# Mutating a nanobody against a FeoA-like protein

An arginine juts from a loop of the target, beside a largely nonpolar patch of strands and helix. This site belongs to the ferrous iron transporter FeoA-like domain-containing protein from Bacillaceae, and the binder is a nanobody. Every structure and binding change here is computed, not measured.

Target sequence: MTLTELKEGESAYITTLEGVQQLVKKRLLHIGLDEGSYVTLHRILPIGGPCLLECSGQMIGIRRKDARKIKVKKI

Starting nanobody: QVQLVETGGGLVQPGGSLRLSCAASGFTFSSSGMGWARQVPGKGLEWVSYISSGGSAAYQDSVKGRFTISRDNAKSTVYLQMNSLKPEDTAVYYCATDGGDTGIMLFGSSWGQGTQVTVSS

Numbering runs sequentially along each chain, not by an antibody scheme. Initially, the nanobody's third binding loop, CDR3, pairs its backbone with target Met59 and Gly61 and reaches the helix carrying target Leu23, Val24 and Arg27. CDR2 covers target Leu45 through Pro50. Each round mutates the incumbent, the best design so far, and only a predicted gain is carried forward.

## Round 1: p.Gly103Ala

Problem: What does adding a methyl group at CDR3 position 103 do?

Solution: It brings a predicted loss. Glycine only grazes target Gly61 and Arg63, whereas alanine rests on target Val24 and Arg63 and pairs backbones with the latter. However, contacts with target Met59, Pro46 and Ile47 are lost elsewhere, so the methyl may unsettle the wider fit.

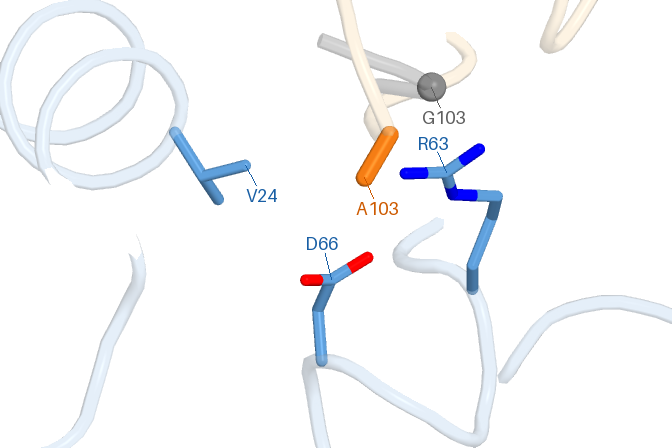
The p.Gly103Ala site is shown with the old residue in gray, the new in orange, and target Val24, Arg63 and Asp66 in blue. Each close-up shows one of several predicted models, with close polar atoms joined by dashes; some don't hold up in repeat predictions, and the text doesn't count them.

## Round 2: p.Gly103Arg

Problem: How does a long, positive side chain fare there?

Solution: A loss is predicted. Glycine's light contact gives way to a model with no reliable placement, so crowding or repulsion near target Arg63 remains conjecture.

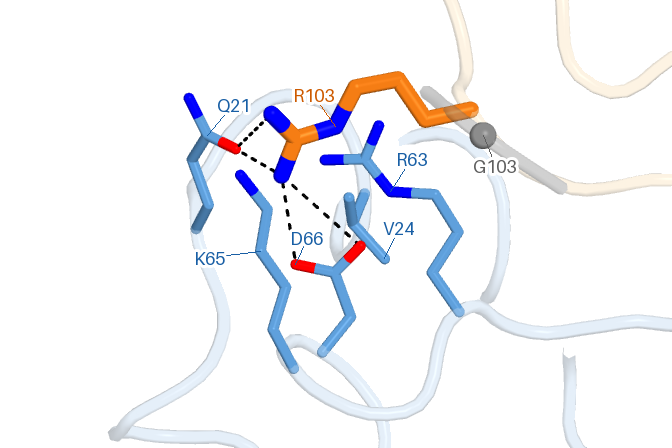
Target Gln21, Val24, Arg63, Lys65 and Asp66 surround p.Gly103Arg.

## Round 3: p.Ser56Asp, p.Thr102Ile, p.Gly103Pro

Problem: What follows from an acid in CDR2 plus isoleucine and proline in CDR3?

Solution: The combination gives a predicted loss. Beforehand, binder Ser56 touches target Ile47, while binder Thr102 lies on the helix and makes a backbone hydrogen bond to target Arg63. Proline restricts the neighbouring backbone, but the mutant's placement is uncertain and no single mutation can be blamed.

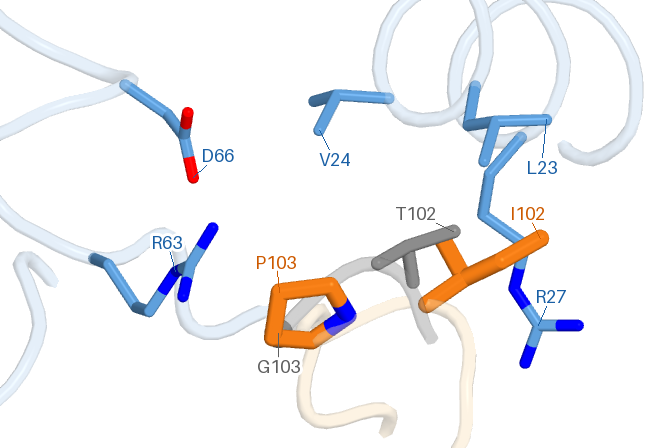
The mutations p.Thr102Ile and p.Gly103Pro appear with target Leu23, Val24, Arg27 and Arg63.

## Round 4: p.Tyr50Phe, p.Ser52Tyr, p.Asp98Tyr

Problem: What happens when position 50 sheds its hydroxyl and tyrosines enter CDR2 and CDR3?

Solution: A predicted gain makes this the incumbent. Binder Phe50 keeps contact with target Leu45 and Pro50. Where serine had no lasting partner, binder Tyr52 hydrogen-bonds to the backbone of target Pro46 and covers target Gly48 and Gly49. Binder Tyr98 lies against target Gly49, Pro50 and Arg63, a patch aspartate hardly reached.

Glycines leave their backbone exposed, so this loop plausibly suits flat rings. The mutations arrive together, however, and share the credit.

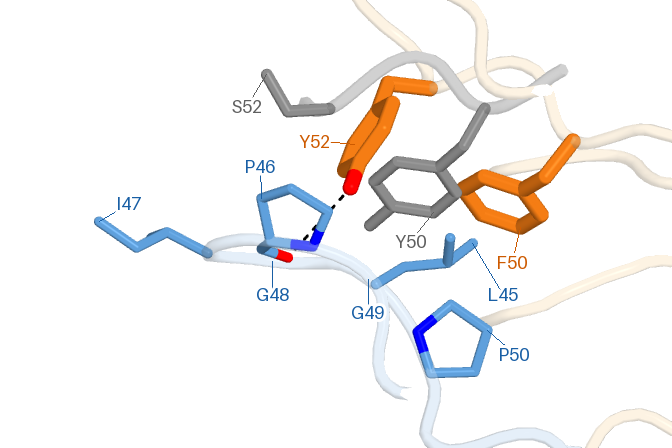
The mutations p.Tyr50Phe and p.Ser52Tyr face target Leu45 through Pro50.

## Round 5: p.Tyr98Val

Problem: How does compact valine compare with the tyrosine at 98?

Solution: The predicted loss is large. The ring lay on target Gly49, Pro50 and Arg63, but the valine design cannot be placed dependably. Lost ring contact or branching near the backbone might contribute.

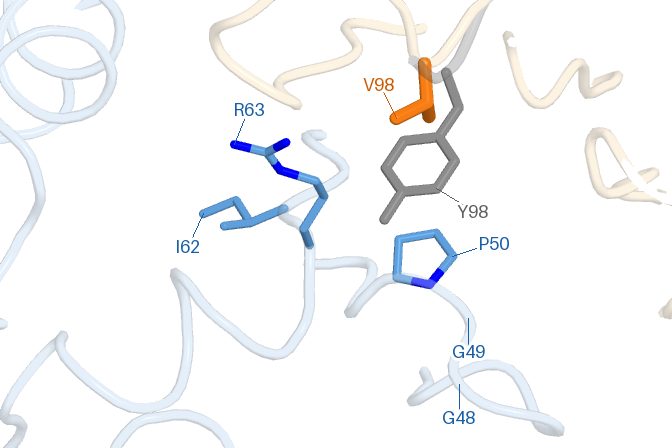
This view shows p.Tyr98Val near target Gly49, Pro50 and Arg63.

## Round 6: p.Asp101Gly

Problem: What comes of removing the side chain at CDR3 position 101?

Solution: It causes a large predicted loss. Aspartate makes a backbone hydrogen bond to target Arg63, which glycine merely brushes. Binder Thr102 loses its bond to that arginine too, although binder Gly103 gains one. Extra flexibility in a glycine-rich loop may be the cost.

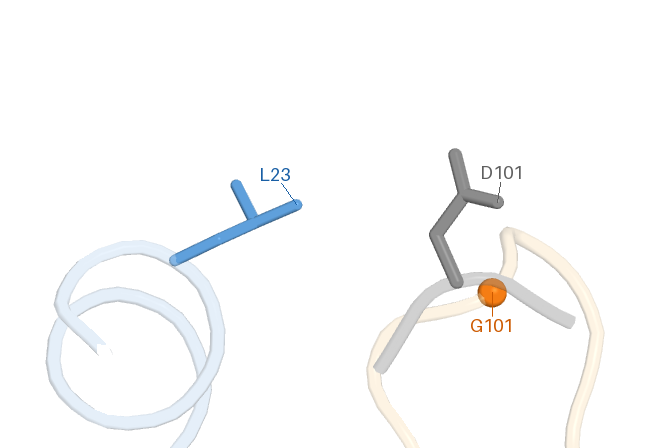
Target Leu23 is drawn beside p.Asp101Gly.

## Round 7: p.Phe50Tyr, p.Tyr98Phe, p.Thr102Phe

Problem: What if a hydroxyl moves from position 98 to 50, and 102 becomes aromatic?

Solution: Together they produce a large predicted loss. Binder Tyr50 keeps the same partners, and binder Phe98 trades target Gly49 for Gly61 and Ile62. Binder Phe102 retains target Arg27 but loses threonine's contact with target Leu23 and its bond to Arg63. The ring may fit the helix poorly, though its effect is not isolated.

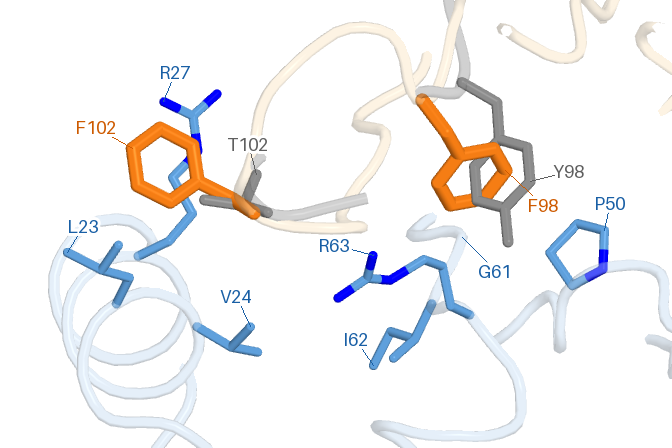
The mutations p.Tyr98Phe and p.Thr102Phe sit among target Leu23, Arg27, Pro50 and Arg63.

## Round 8: p.Phe50Met

Problem: How does a flexible nonpolar chain compare with the ring at CDR2 position 50?

Solution: Methionine yields a predicted gain and joins the incumbent. It keeps target Leu45 and releases target Pro50. Binder Trp47 adds a backbone hydrogen bond to target His42, binder Tyr52 reaches target Ile47, and binder Ala58 regains target Pro46. Some contacts with target Gly48, Gly49 and Arg63 lapse, but the pliable chain may let its neighbours settle better.

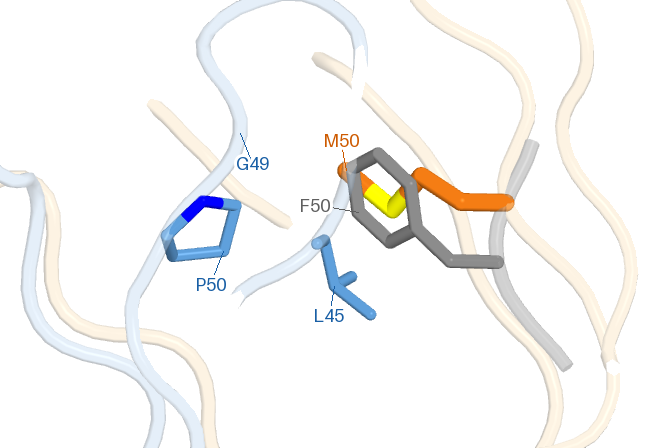
Target Leu45, Gly49 and Pro50 frame p.Phe50Met.

## Round 9: p.Tyr98Phe, p.Met105Val, p.Ser110Thr

Problem: What do three chemically modest CDR3 mutations add up to?

Solution: They amount to a large predicted loss. Binder Phe98 keeps target Pro50 but not Arg63. Binder Val105 preserves backbone pairing with target Gly61, while binder Thr110 loses a faint touch on target Gln58. Contacts with target Ile47 and Leu23 also slip, and the cause cannot be narrowed to one mutation.

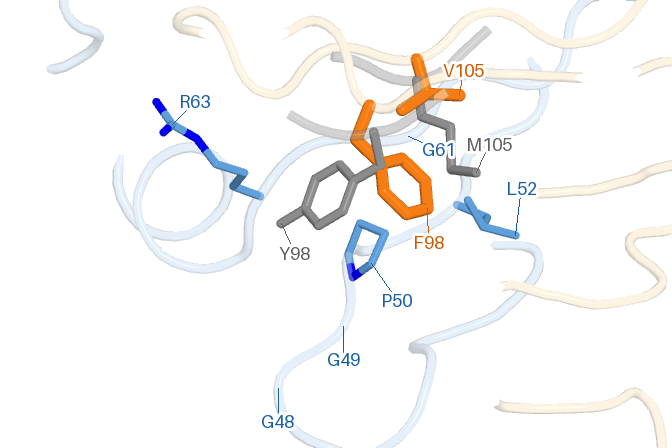
Here p.Met105Val and p.Tyr98Phe appear with target Pro50, Leu52, Gly61 and Arg63.

## Round 10: p.Ser56Thr, p.Ala58Leu, p.Gly100Arg

Problem: What results from enlarging two CDR2 residues and one in CDR3?

Solution: A large loss is predicted. Position 56 still skims target Ile47, binder Leu58 touches target Leu45 as well as Pro46, and binder Arg100 gains a backbone hydrogen bond to target Arg63. Meanwhile, binder Asp101 loses its own bond there, and both it and binder Thr102 leave target Leu23. The new contacts may displace more useful ones.

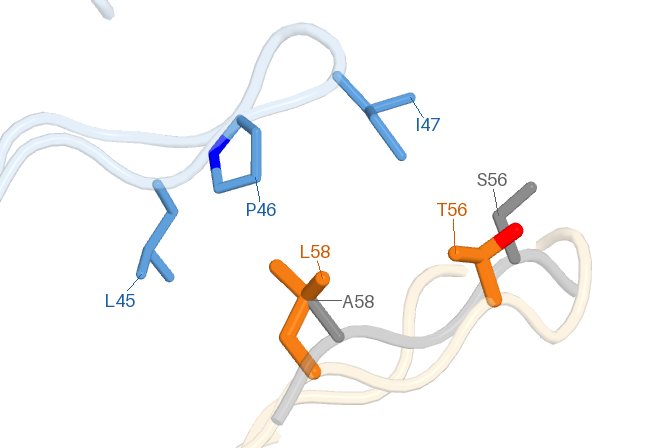
Target Leu45, Pro46 and Ile47 accompany p.Ala58Leu and p.Ser56Thr.

## Round 11: p.Gly103Arg

Problem: How does arginine at 103 fare in the current incumbent?

Solution: Again the result is a predicted loss. Glycine now pairs backbones with target Arg63. Arginine instead hydrogen-bonds to target Gln21 and leans on target Leu23 and Val24, placing its positive charge near Arg63. Repulsion may contribute, as may the withdrawal of binder Asp101 and Thr102 from target Leu23.

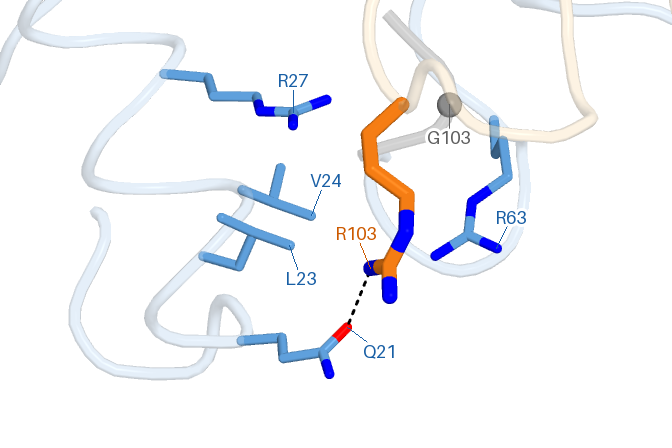
This close-up places p.Gly103Arg among target Gln21, Leu23, Val24 and Arg63.

## Round 12: p.Tyr52Leu, p.Asp101Met, p.Gly103Asp

Problem: What if positions 52 and 101 turn nonpolar while 103 turns acidic?

Solution: The design suffers a large predicted loss. The original residues all make hydrogen bonds, binder Tyr52 to target Pro46 and the others to target Arg63. No trustworthy arrangement emerges for the mutant, so its contacts cannot explain the result.

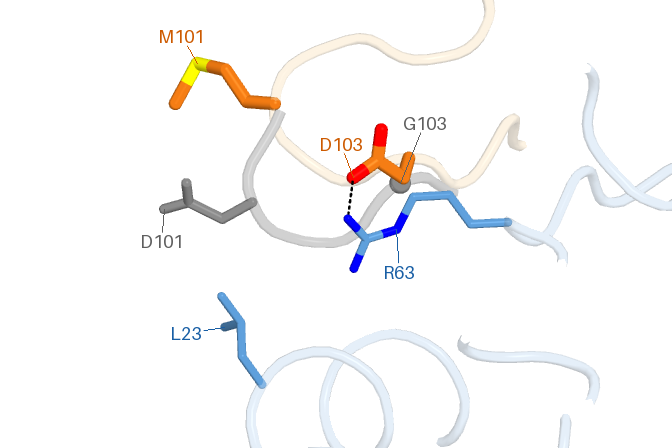
The mutations p.Gly103Asp and p.Asp101Met are shown with target Leu23 and Arg63.

## Round 13: p.Ser110Asn

Problem: What does an amide do at CDR3 position 110?

Solution: Predicted binding is essentially unchanged, and the incumbent stays. Serine scarcely reaches target Gln58 and asparagine finds no consistent partner, which suggests a peripheral position.

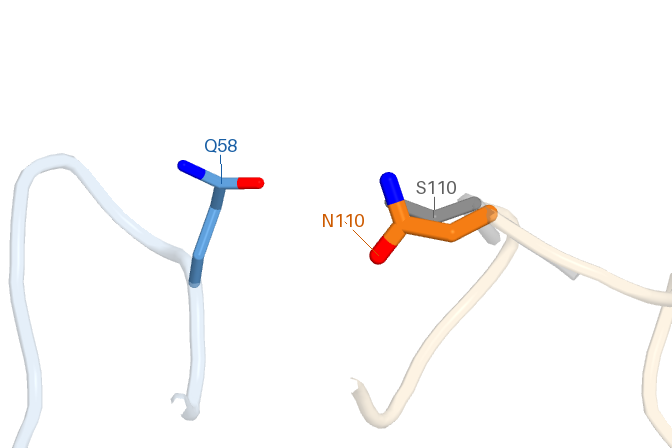
Target Gln58 appears alongside p.Ser110Asn.

## Round 14: p.Leu106Ser

Problem: What happens when a CDR3 leucine becomes small and polar?

Solution: The prediction stays about level, so leucine is retained. It nestles against target Ile31 and Ile60, whereas serine only grazes target Met59. That nonpolar contact seems dispensable, perhaps because the flanking binder residues hold the strand through their backbones.

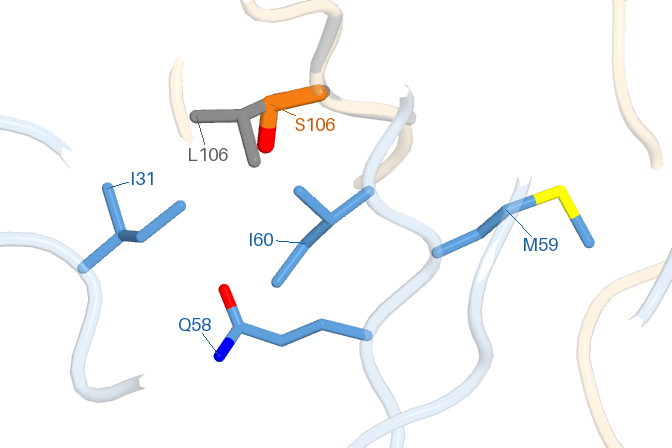
The view shows p.Leu106Ser with target Ile31, Gln58, Met59 and Ile60.

## Round 15: p.Tyr52Ser, p.Ile104Val, p.Leu106Ile

Problem: What follows from restoring serine at 52 and reshaping two nonpolar CDR3 residues?

Solution: A large predicted loss follows. In the incumbent, binder Tyr52 grips the loop around target Pro46, binder Ile104 meets target Arg27 and Leu28, and binder Leu106 meets target Ile31 and Ile60. The mutant's position is unresolved. Losing tyrosine's reach is a plausible cause, but it is not tested alone.

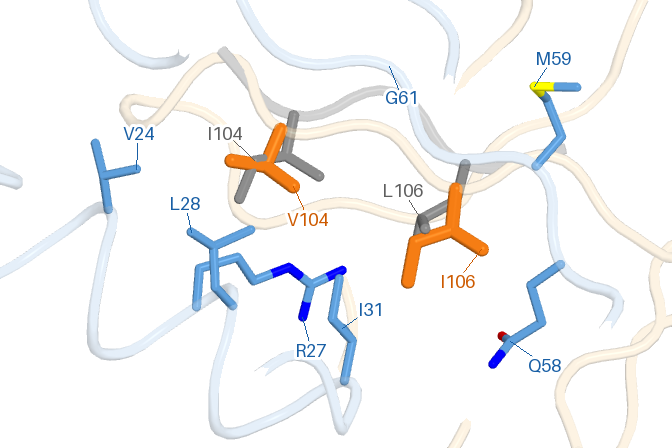
Target Arg27, Leu28, Ile31 and Met59 border p.Ile104Val and p.Leu106Ile.

## Round 16: p.Tyr98Asp

Problem: What does returning position 98 to aspartate do?

Solution: It makes little predicted difference, and tyrosine stays. The ring's contacts with target Pro50 and Arg63 vanish, while backbone bonding to that arginine shifts from binder Asp101 and Gly103 to Thr102. The ring thus appears unnecessary here, so its removal alone is a doubtful explanation for valine's earlier result.

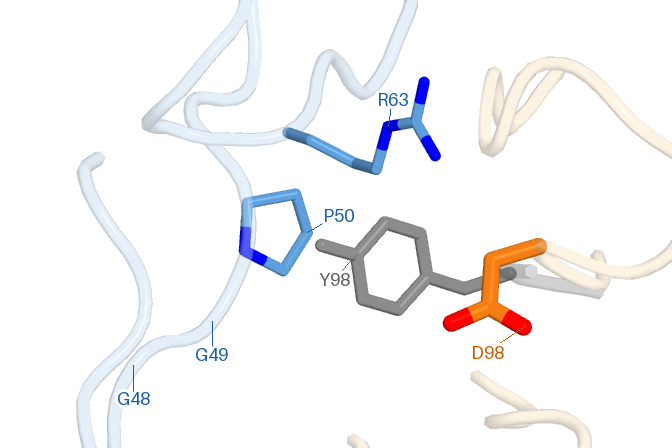
Target Gly48, Gly49, Pro50 and Arg63 are drawn around p.Tyr98Asp.

## Round 17: p.Ala58Thr

Problem: How does threonine compare with alanine at CDR2 position 58?

Solution: It incurs a large predicted loss. Both residues touch target Pro46, so the contacts do not explain it. A branched, partly polar side chain may suit this nonpolar spot less well than a methyl, and the leucine of round 10 is also consistent with a size limit.

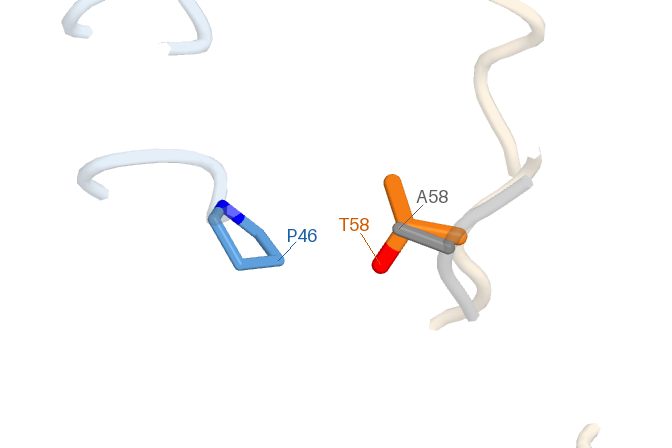
The mutation p.Ala58Thr lies next to target Pro46.

## Round 18: p.Tyr98Lys

Problem: What does a positive charge do at position 98?

Solution: Lysine gives a predicted loss. Like aspartate, it gives up the ring's contacts with target Pro50 and Arg63, and binder Gly103 loses its backbone bond. Since aspartate is tolerated, lysine's charge near target Arg63 may account for the difference.

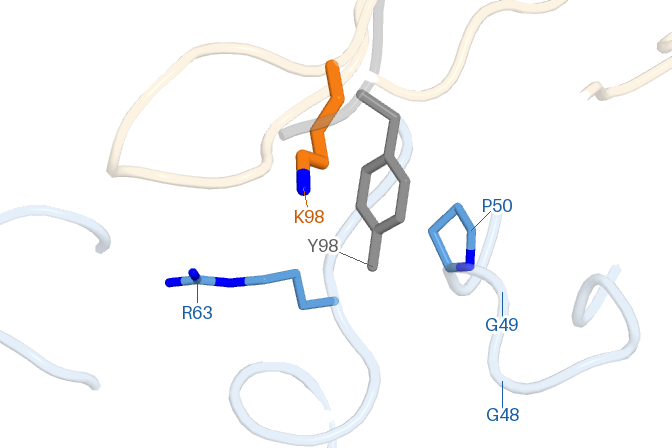
This close-up shows p.Tyr98Lys with target Gly48, Gly49, Pro50 and Arg63.

## The final design: p.Tyr50Met, p.Ser52Tyr, p.Asp98Tyr

The best design is the incumbent from round 8, a large predicted gain over the start, with a confidently modelled interface.

Final nanobody: QVQLVETGGGLVQPGGSLRLSCAASGFTFSSSGMGWARQVPGKGLEWVSMIYSGGSAAYQDSVKGRFTISRDNAKSTVYLQMNSLKPEDTAVYYCATYGGDTGIMLFGSSWGQGTQVTVSS

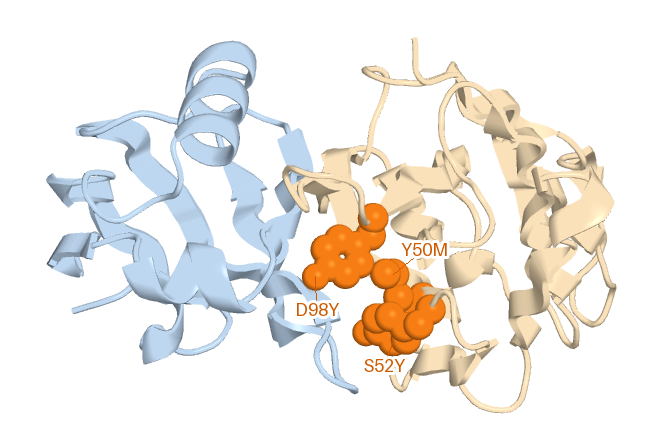
The whole complex shows the target in pale blue and the binder in pale orange, with side chains that differ from the start as orange spheres.

## What this target wants

The predictions favor a CDR3 that binds largely through its backbone: binder Met105 and Phe107 pair with target Gly61 and Met59, while binder Asp101 and Gly103 engage target Arg63. Binder Thr102 and Ile104 cover the helix, and the nanobody's framework Leu45 and Trp47 rest on the strands.

In CDR2, they favor flexible, nonpolar methionine at 50 and small alanine at 58. Tyrosine at 52 supplies a ring and a hydrogen bond to the target loop, though its contribution is never isolated. Binder position 98 accepts tyrosine or aspartate, 106 tolerates serine, and 110 tolerates asparagine.

The predictions disfavor replacing binder Gly103, enlarging binder Ala58, putting glycine at 101 or valine at 98, and placing positive charge at 98 or 103, close to target Arg63.